Nanobody substitutions against the antitoxin PezA, one mutant at a time

The target is the bacterial antitoxin PezA, and the binder is a nanobody.

Target sequence: MNERLKQLRKELNMKQGDFATALSISQGHLSDIENNRKEVSDRVISICSLKFNVNEEWLRTGNGEMFNPMSEDEELDLYVGRISGGADEFKKNLIKTLCKLSEDEWDVLKKIISEMK

Starting nanobody, numbered straight along the chain: QVQLVESGGGLVQTGGSLRLSCAASGRSLSRYDMGWFRQAPGKEREFVSSIWLLKGTTFYANSVKGRFTISRDNAKNTVYLQMNSLKAEDTAVYYCAAKFSTPVPAFSDSKYTYWGQGTQVTVSS

Predicted structure:
């Protein structure tokens, strides 16, 4: 766990002082953790999950990916926002049109798309 | 294409305050992670502060924590850096930077795609 906390800091390209600041611990405390003189507390693990989106299982055990994936809803929000905040009027108008479709119109569109392969 | 223009730099005495602004054009910043970096003469560009969209989290370099505040105004498409209790060590060119938001926060300038031209901040004793 201690080595994975150091690996996380290196992956984020953070200086020890800046990382300690984000964890709300002293740089000396973080140095002790990274040199295996102190254990990683549950509080530090929780801060890593909340502030850095770290996969807690990965931090504790090494299993899985270092960071949690973006949810499909979060990803959709970001891509829709990318289009709505951009300058492409065609893409914006396409999104508006799709949002105005009735359920029957959606059913027709779904059938057409499924037949396109 | 995001274009970033910083403003609000200048000369200030130690202990003073400045508010930097970063106005964006071309695209809305509502889906971007934003950061401030600074470069003193003869030094490498260093992380100052960032705002990470996914968790709504702000980050600060240890050297500026408690003195600097990053904020965002999406209606004005602008990011701010409020700098209080300024020290001579804060003298640098300050850069605003943006990247499309991801589930991983970024603290290295190599992770940011769009950059402003910079604004000079000079803190005199």
């Amino acid at each position: 766990m201690n080595e994975r906390l150091k690996q996380l800091r290196k992956e984020l390209n953070m200086k020890q002082g800046d990382f300690a600041t984000a964890l709300s611990i002293s740089q000396g405390h973080l140095s002790d953790i990274e040199n295996n003189r102190k254990e990683v507390s549950d509080r530090v693990i929780s801060i890593c999950s909340l502030k850095f989106n770290v996969n807690e299982e990965w931090l504790r055990t090494g299993n899985g990916e270092m960071f949690n994936p973006m949810s499909e809803d979060e990803e959709l929000d970001l891509y829709v926002g990318r289009i709505s905040g951009g300058a492409d009027e065609f893409k914006k108008n396409l999104i508006k049109t799709l949002c105005k479709l009735s359920e029957d119109e959606w059913d027709v569109l779904k059938k057409i798309i499924s037949e396109m392969k | 294409q995001v274009q970033l223009v910083e403003s609000g730099g200048g000369l200030v005495q130690t202990g003073g305050s400045l508010r930097l602004s970063c106005a964006a054009s071309g695209r809305s910043l509502s889906r971007y992670d934003m950061g401030w970096f600074r470069q003193a003469p003869g030094k490498e560009r260093e992380f100052v502060s960032s705002i990470w969209l996914l968790k709504g989290t702000t980050f600060y370099a240890n050297s500026v924590k408690g003195r600097f505040t990053i904020s965002r105004d999406n209606a004005k498409n602008t990011v701010y850096l409020q700098m209080n209790s300024l020290k001579a060590e804060d003298t640098a060119v300050y850069y605003c930077a943006a990247k499309f938001s991801t589930p991983v926060p970024a603290f290295s300038d190599s992770k940011y795609t769009y950059w402003g031209q910079g604004t000079q901040v000079t803190v005199s004793s």

All structures and effects described here were computed from models and their interface scores; nothing was measured in an experiment.

The first mutant carried threonine in place of Val104, in CDR3. Val104 had rested against the target's Phe67. Predicted binding was unchanged, so the starting design stayed the running best. Thr104 still sat against Phe67, probably because the two side chains are similar in size. Elsewhere, Ser28 and Pro103 of the binder lost backbone hydrogen bonds to the target's Gly85 and Asn53, while the binder's Phe59 gained a contact with Ala22.

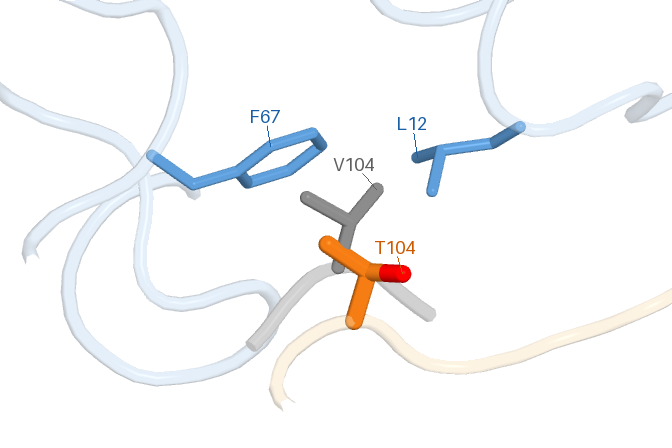
Valine 104 (gray) and its threonine replacement (orange) in the nanobody, with the target's Leu12 and Phe67 in blue. Each close-up shows one of several predicted models, with close polar atoms joined by dashes; the description keeps to bonds found in a majority of the models.

The next substitution was aspartate in place of Thr57, in CDR2. Thr57 had lain against the target's Lys51. The predicted effect was strongly negative, and the running best did not change. The model gave no reliable placement for Asp57, so its new contacts cannot be read. An acid beside a lysine might look attractive on charge alone, so the contacts do not explain this result.

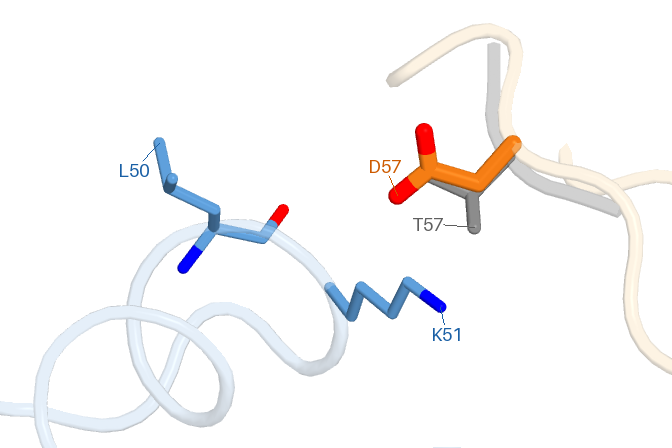
Aspartate in place of Thr57, laid onto the earlier design's pose, near the target's Leu50 and Lys51.

Two substitutions came together in the following mutant: glutamine in place of Gly26, in CDR1, and leucine in place of Phe59, in CDR2. Gly26 had only grazed the target's Gly85, Gly86 and Ala87, whereas Phe59 had covered Lys51 and Phe52. Predicted binding was reduced, and the pair was dropped. Neither new residue could be placed with confidence. Leucine lacks the aromatic ring that had faced the target's Phe52, which may have contributed, but the share of each substitution is unknown.

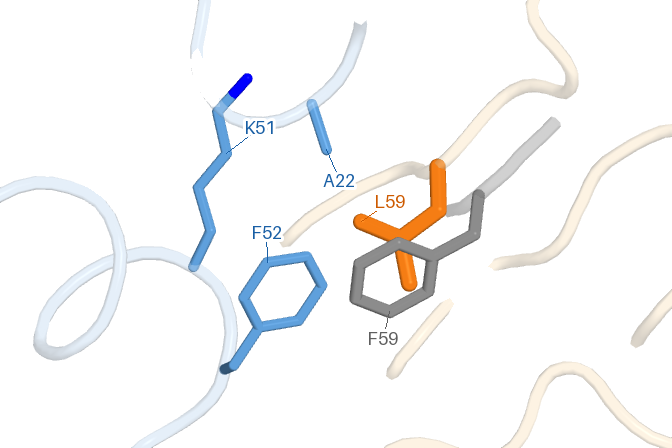
Leucine in place of Phe59, with the target's Ala22, Lys51 and Phe52.

In CDR3, leucine was then tried in place of Phe107. That phenylalanine had reached three target residues, Leu12, Met14 and Phe52, all of them hydrophobic. The substitution was predicted to be harmful, and Phe107 was kept. No dependable contacts were modelled for Leu107. It is still hydrophobic, so the likely loss was the size and aromatic character of phenylalanine.

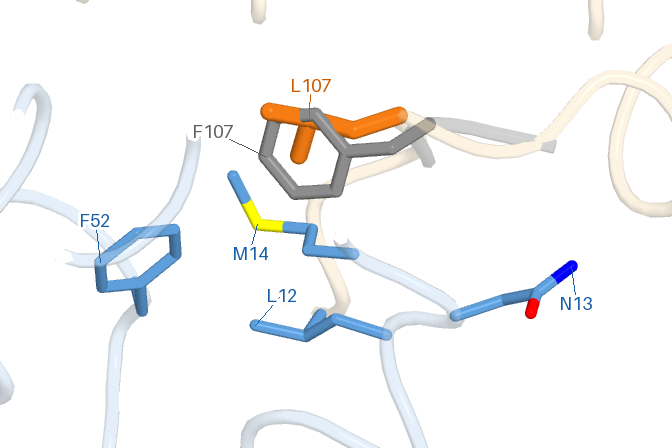
Leucine in place of Phe107, with the target's Leu12, Asn13, Met14 and Phe52.

Another double mutant had threonine in place of Arg31, in CDR1, and leucine in place of Pro103, in CDR3. The side chain of Arg31 had hydrogen-bonded to the backbone of the target's Asp77 and touched Leu78 and Gly81. Pro103 had made a backbone hydrogen bond to Asn53 and a contact with Met70. Together the changes were predicted to be harmless but no better, so neither was adopted. Thr31 kept only Gly81, and Leu103 kept Met70 without the hydrogen bond. The binder's Arg27 gained a hydrogen bond to the backbone of the target's Ser84, so gains and losses may have roughly cancelled.

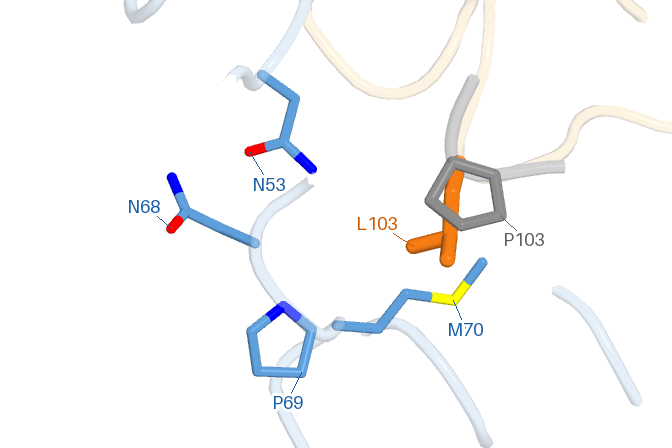
Leucine in place of Pro103, with the target's Asn53, Asn68, Pro69 and Met70.

Position 59 came up again, this time alone, with aspartate in place of Phe59. The original ring still covered the target's Lys51 and Phe52. Predicted binding was greatly reduced, and the running best stood. Asp59 had no trustworthy placement. A small charged group is a poor partner for the target's Phe52, which probably outweighed any attraction to Lys51.

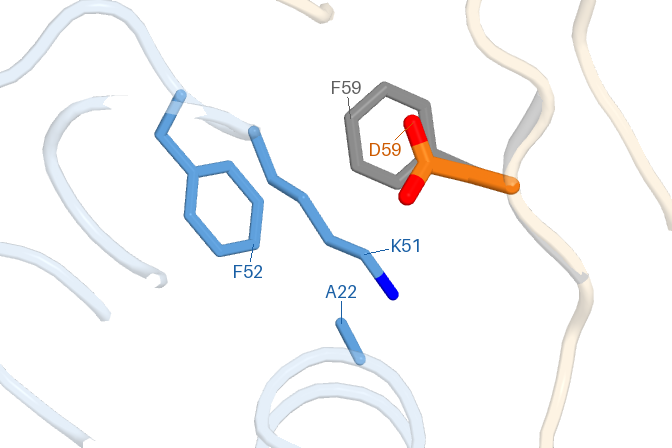
Aspartate in place of Phe59, laid onto the earlier design's pose, near the target's Ala22, Lys51 and Phe52.

The next mutant changed two CDR1 arginines: glycine in place of Arg27 and serine in place of Arg31. Arg27 had rested on the target's Gly86, and Arg31 had the contacts with Asp77, Leu78 and Gly81 already described. Predicted binding was greatly improved, and both substitutions were carried forward. Gly27 came only marginally near Gly85. The side chain of Ser31 hydrogen-bonded to the backbone of the target's Leu78 and Arg82. A short polar side chain may suit this spot better than a long charged one, though this pair alone could not show which change had helped.

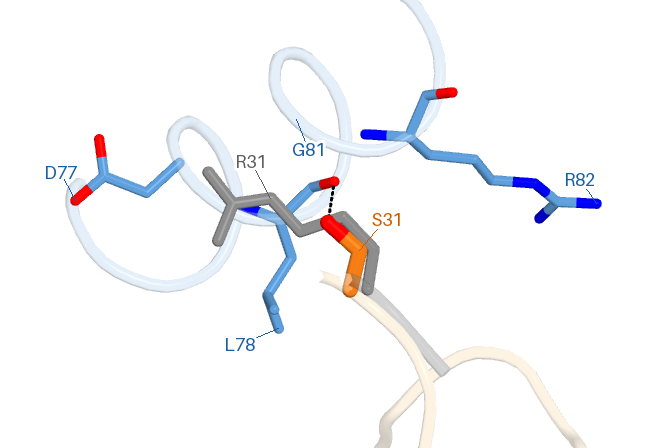
Serine in place of Arg31, with the target's Asp77, Leu78, Gly81 and Arg82.

With that pair in place, glutamate was tried in place of Lys55, in CDR2. Lys55 had been in contact with the target's Asn53. The predicted effect was strongly negative, and Lys55 stayed. The model did not settle on a position for Glu55. The target's acidic Glu74 lies close to this loop, touching the neighbouring Leu54, so swapping a positive charge for a negative one was probably unfavorable.

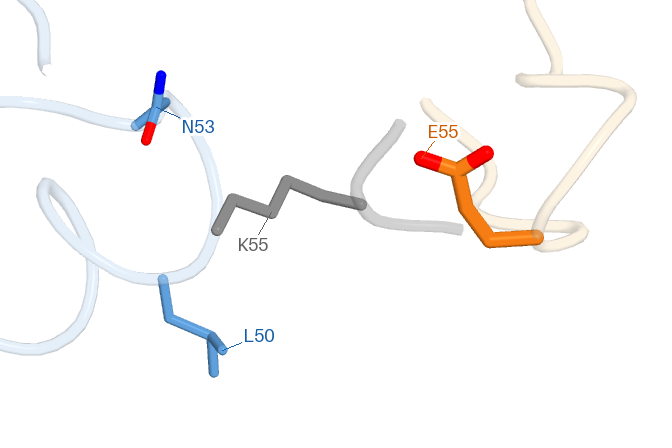
Glutamate in place of Lys55, laid onto the earlier design's pose, near the target's Leu50 and Asn53.

Also in CDR2, asparagine was put in place of Leu53, a residue that had only just reached the target's Leu78. This was predicted to be very harmful, and the running best was unchanged. No firm contacts could be assigned to Asn53 of the binder. So slight a contact does not account for so large a loss; a polar group may simply be unwelcome here.

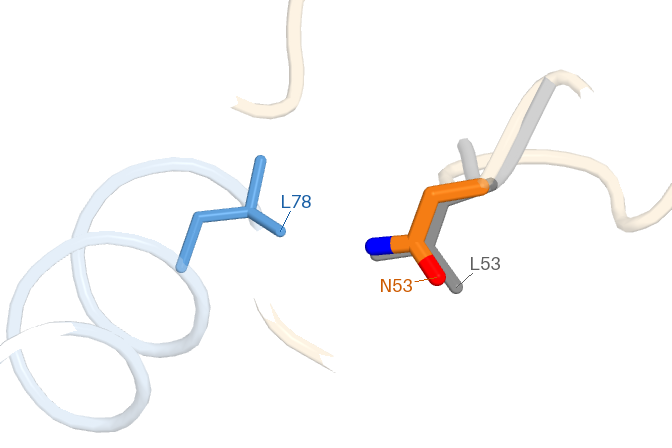
Asparagine in place of the nanobody's Leu53, laid onto the earlier design's pose, near the target's Leu78.

The next substitution returned to CDR1, with arginine in place of Gly27, while Ser31 was retained. Gly27 had been at the edge of contact with the target's Gly85. Predicted binding was improved, and Arg27 was carried forward. Its side chain hydrogen-bonded to the backbone of Arg82 and lay against Gly85 and Gly86, contacts that glycine has no side chain to make. The running best now differed from the starting design only by Ser31, so the predicted gain over the start could be assigned to that serine.

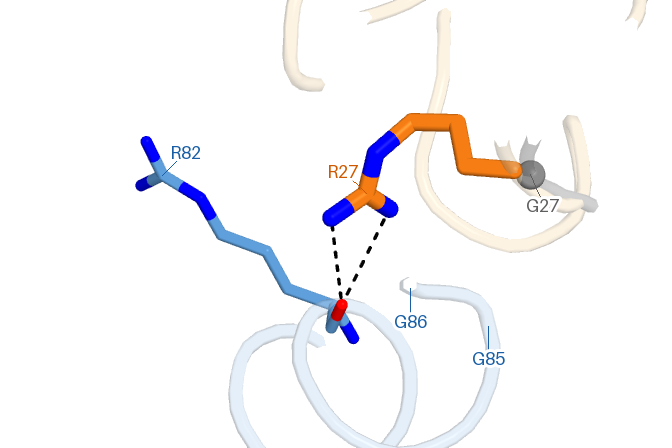
Arginine in place of Gly27, with the target's Arg82, Gly85 and Gly86.

Two CDR3 aromatics were then changed at once: leucine in place of Phe100 and lysine in place of Phe107. Phe100 had touched the target's Leu78, Tyr79 and Arg82, and Phe107 had covered Leu12, Met14 and Phe52. Predicted binding was greatly reduced, and both phenylalanines were kept. Neither replacement had a reliable placement. A charged lysine is a poor match for the hydrophobic patch beneath position 107, but the contribution of Leu100 could not be separated.

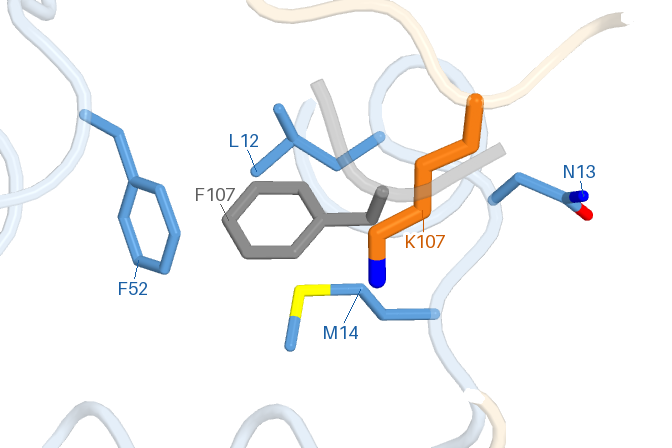
Lysine in place of Phe107, with the target's Leu12, Asn13, Met14 and Phe52.

Another pair put leucine in place of Ser31 and glutamine in place of Phe59. At this stage the Ser31 side chain hydrogen-bonded to the backbone of the target's Leu78, and Phe59 lay over Lys51 and Phe52. The combination was predicted to be very harmful and was not adopted. The new contacts could not be read with confidence. Leucine cannot make the side-chain hydrogen bond, and glutamine has no aromatic ring; either loss, or both, may have mattered.

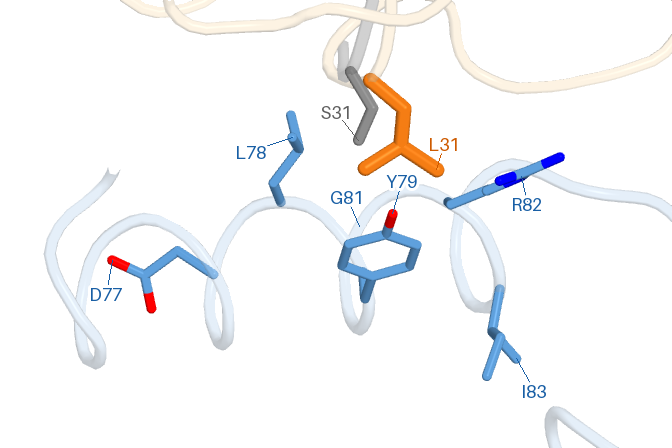
Leucine in place of Ser31, laid onto the earlier design's pose, near the target's Asp77, Leu78, Tyr79, Gly81, Arg82 and Ile83.

The following mutant had valine in place of Leu53, which still made only a marginal contact with the target's Leu78. The predicted effect was positive, and Val53 was carried forward. Valine made no steady contact with the target at all, so the contacts do not explain the gain. It did keep the position hydrophobic, unlike asparagine.

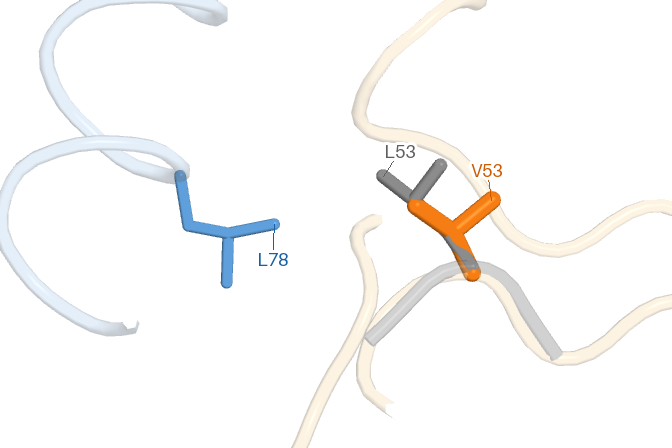
Valine in place of Leu53, with the target's Leu78.

Isoleucine was next tried in place of Thr58, a CDR2 residue at the fringe of contact with the target's Lys51. Predicted binding was unchanged, and the running best kept Thr58. Ile58 had no lasting contact with the target, which fits a position that contributes little to the interface.

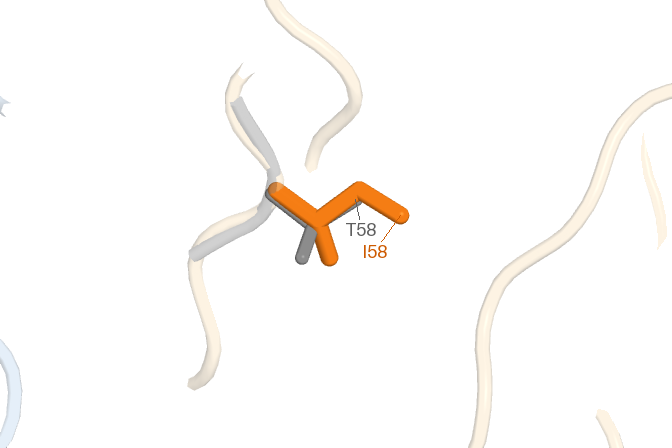
Isoleucine in place of Thr58, with no target residue close enough to be drawn.

One more double mutant combined tyrosine in place of Ser31 with glutamine in place of Pro103. Ser31 had hydrogen-bonded to the backbone of the target's Leu78 and rested on that residue; Pro103 had its backbone hydrogen bond to Asn53 and its contact with Met70. Predicted binding was reduced, and neither change was kept. Tyr31 touched Asp77, Leu78 and Gly81, while Gln103 kept the backbone hydrogen bond but lost Met70. The binder's Phe100 and Ser101 also lost contacts, with Tyr79 and Leu78 respectively. The bulk of tyrosine may have disturbed these neighbours, though the pair leaves that open.

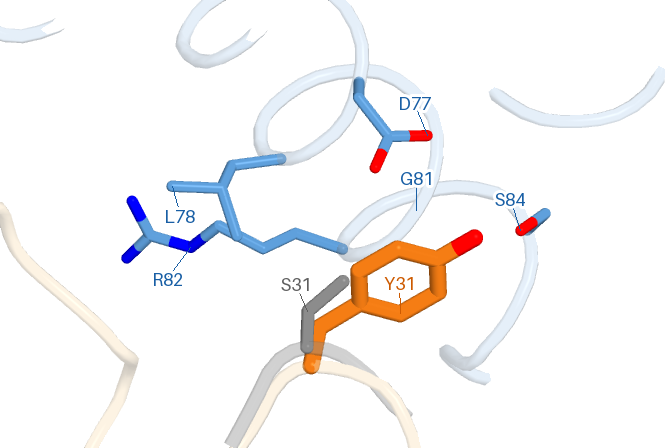
Tyrosine in place of Ser31, with the target's Asp77, Leu78, Gly81, Arg82 and Ser84.

Finally, aspartate in place of Arg27 was paired with isoleucine in place of Pro103. Arg27 had hydrogen-bonded to the backbone of the target's Arg82 and lain on Gly85 and Gly86; Pro103 had the same contacts as before. Predicted binding was greatly reduced, and the running best stood. Asp27 kept only Gly85. Ile103 touched Phe67 and Met70 but lost the hydrogen bond to Asn53. The shorter, oppositely charged aspartate could not replace the reach of arginine, a likely part of the loss, but Ile103 may have added to it.

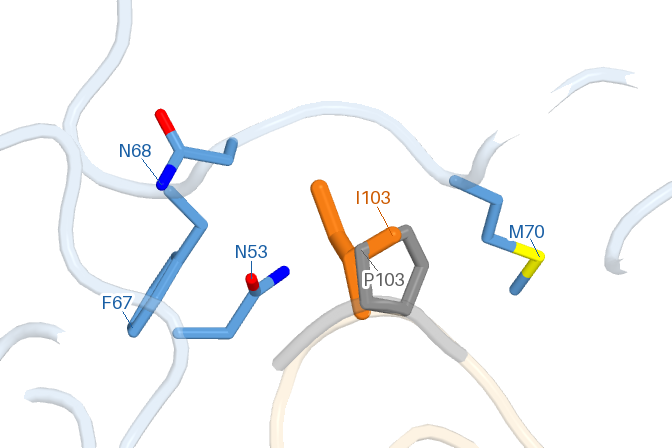
Isoleucine in place of Pro103, with the target's Asn53, Phe67, Asn68 and Met70.

The best design overall was therefore the starting nanobody with serine in place of Arg31 and valine in place of Leu53, and its predicted binding was far better than the start's.

Final nanobody: QVQLVESGGGLVQTGGSLRLSCAASGRSLSSYDMGWFRQAPGKEREFVSSIWVLKGTTFYANSVKGRFTISRDNAKNTVYLQMNSLKAEDTAVYYCAAKFSTPVPAFSDSKYTYWGQGTQVTVSS

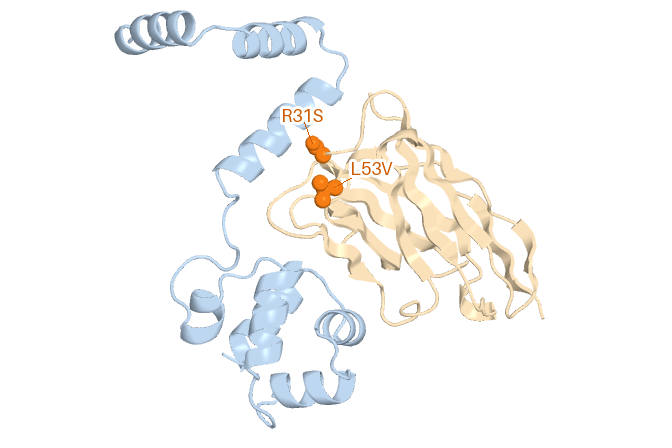
The whole final complex, with the target in pale blue, the nanobody in pale orange and the side chains that differ from the start as orange spheres.

What do the predictions favor against this target? First, large aromatics over its hydrophobic patches. Phe107 covers Leu12, Met14 and Phe52, and even leucine was predicted to be worse there. Phe59 covers Lys51 and Phe52; aspartate alone was very harmful, and leucine and glutamine both appeared in weaker pairs. Phe100, over Leu78, Tyr79 and Arg82, is also worth keeping, though it was tested only alongside a change at 107.

Second, CDR1 should meet the backbone around Leu78 to Gly86 with suitable polar side chains. Serine at 31 was clearly favored over arginine. Threonine, leucine and tyrosine brought no gain there, but each was tested with another change. Arginine at 27 was favored over glycine, and aspartate appeared only in a much weaker pair.

Third, CDR2 calls for care with charge and polarity. Lys55, modelled in the final design in a salt bridge with the target's Glu74, should not become acidic. Thr57 should not become aspartate. Position 53 favors a small hydrophobic residue, valine over leucine, and disfavors asparagine, for reasons the contacts do not show.

Positions 58 and 104 tolerated the one change each received. Pro103 was never changed alone, so keeping it is the cautious choice. Glu46, in a modelled salt bridge with the target's Lys15, and Asn62, hydrogen-bonded to Asp18 and Thr21, were never varied; they too are sensible to keep.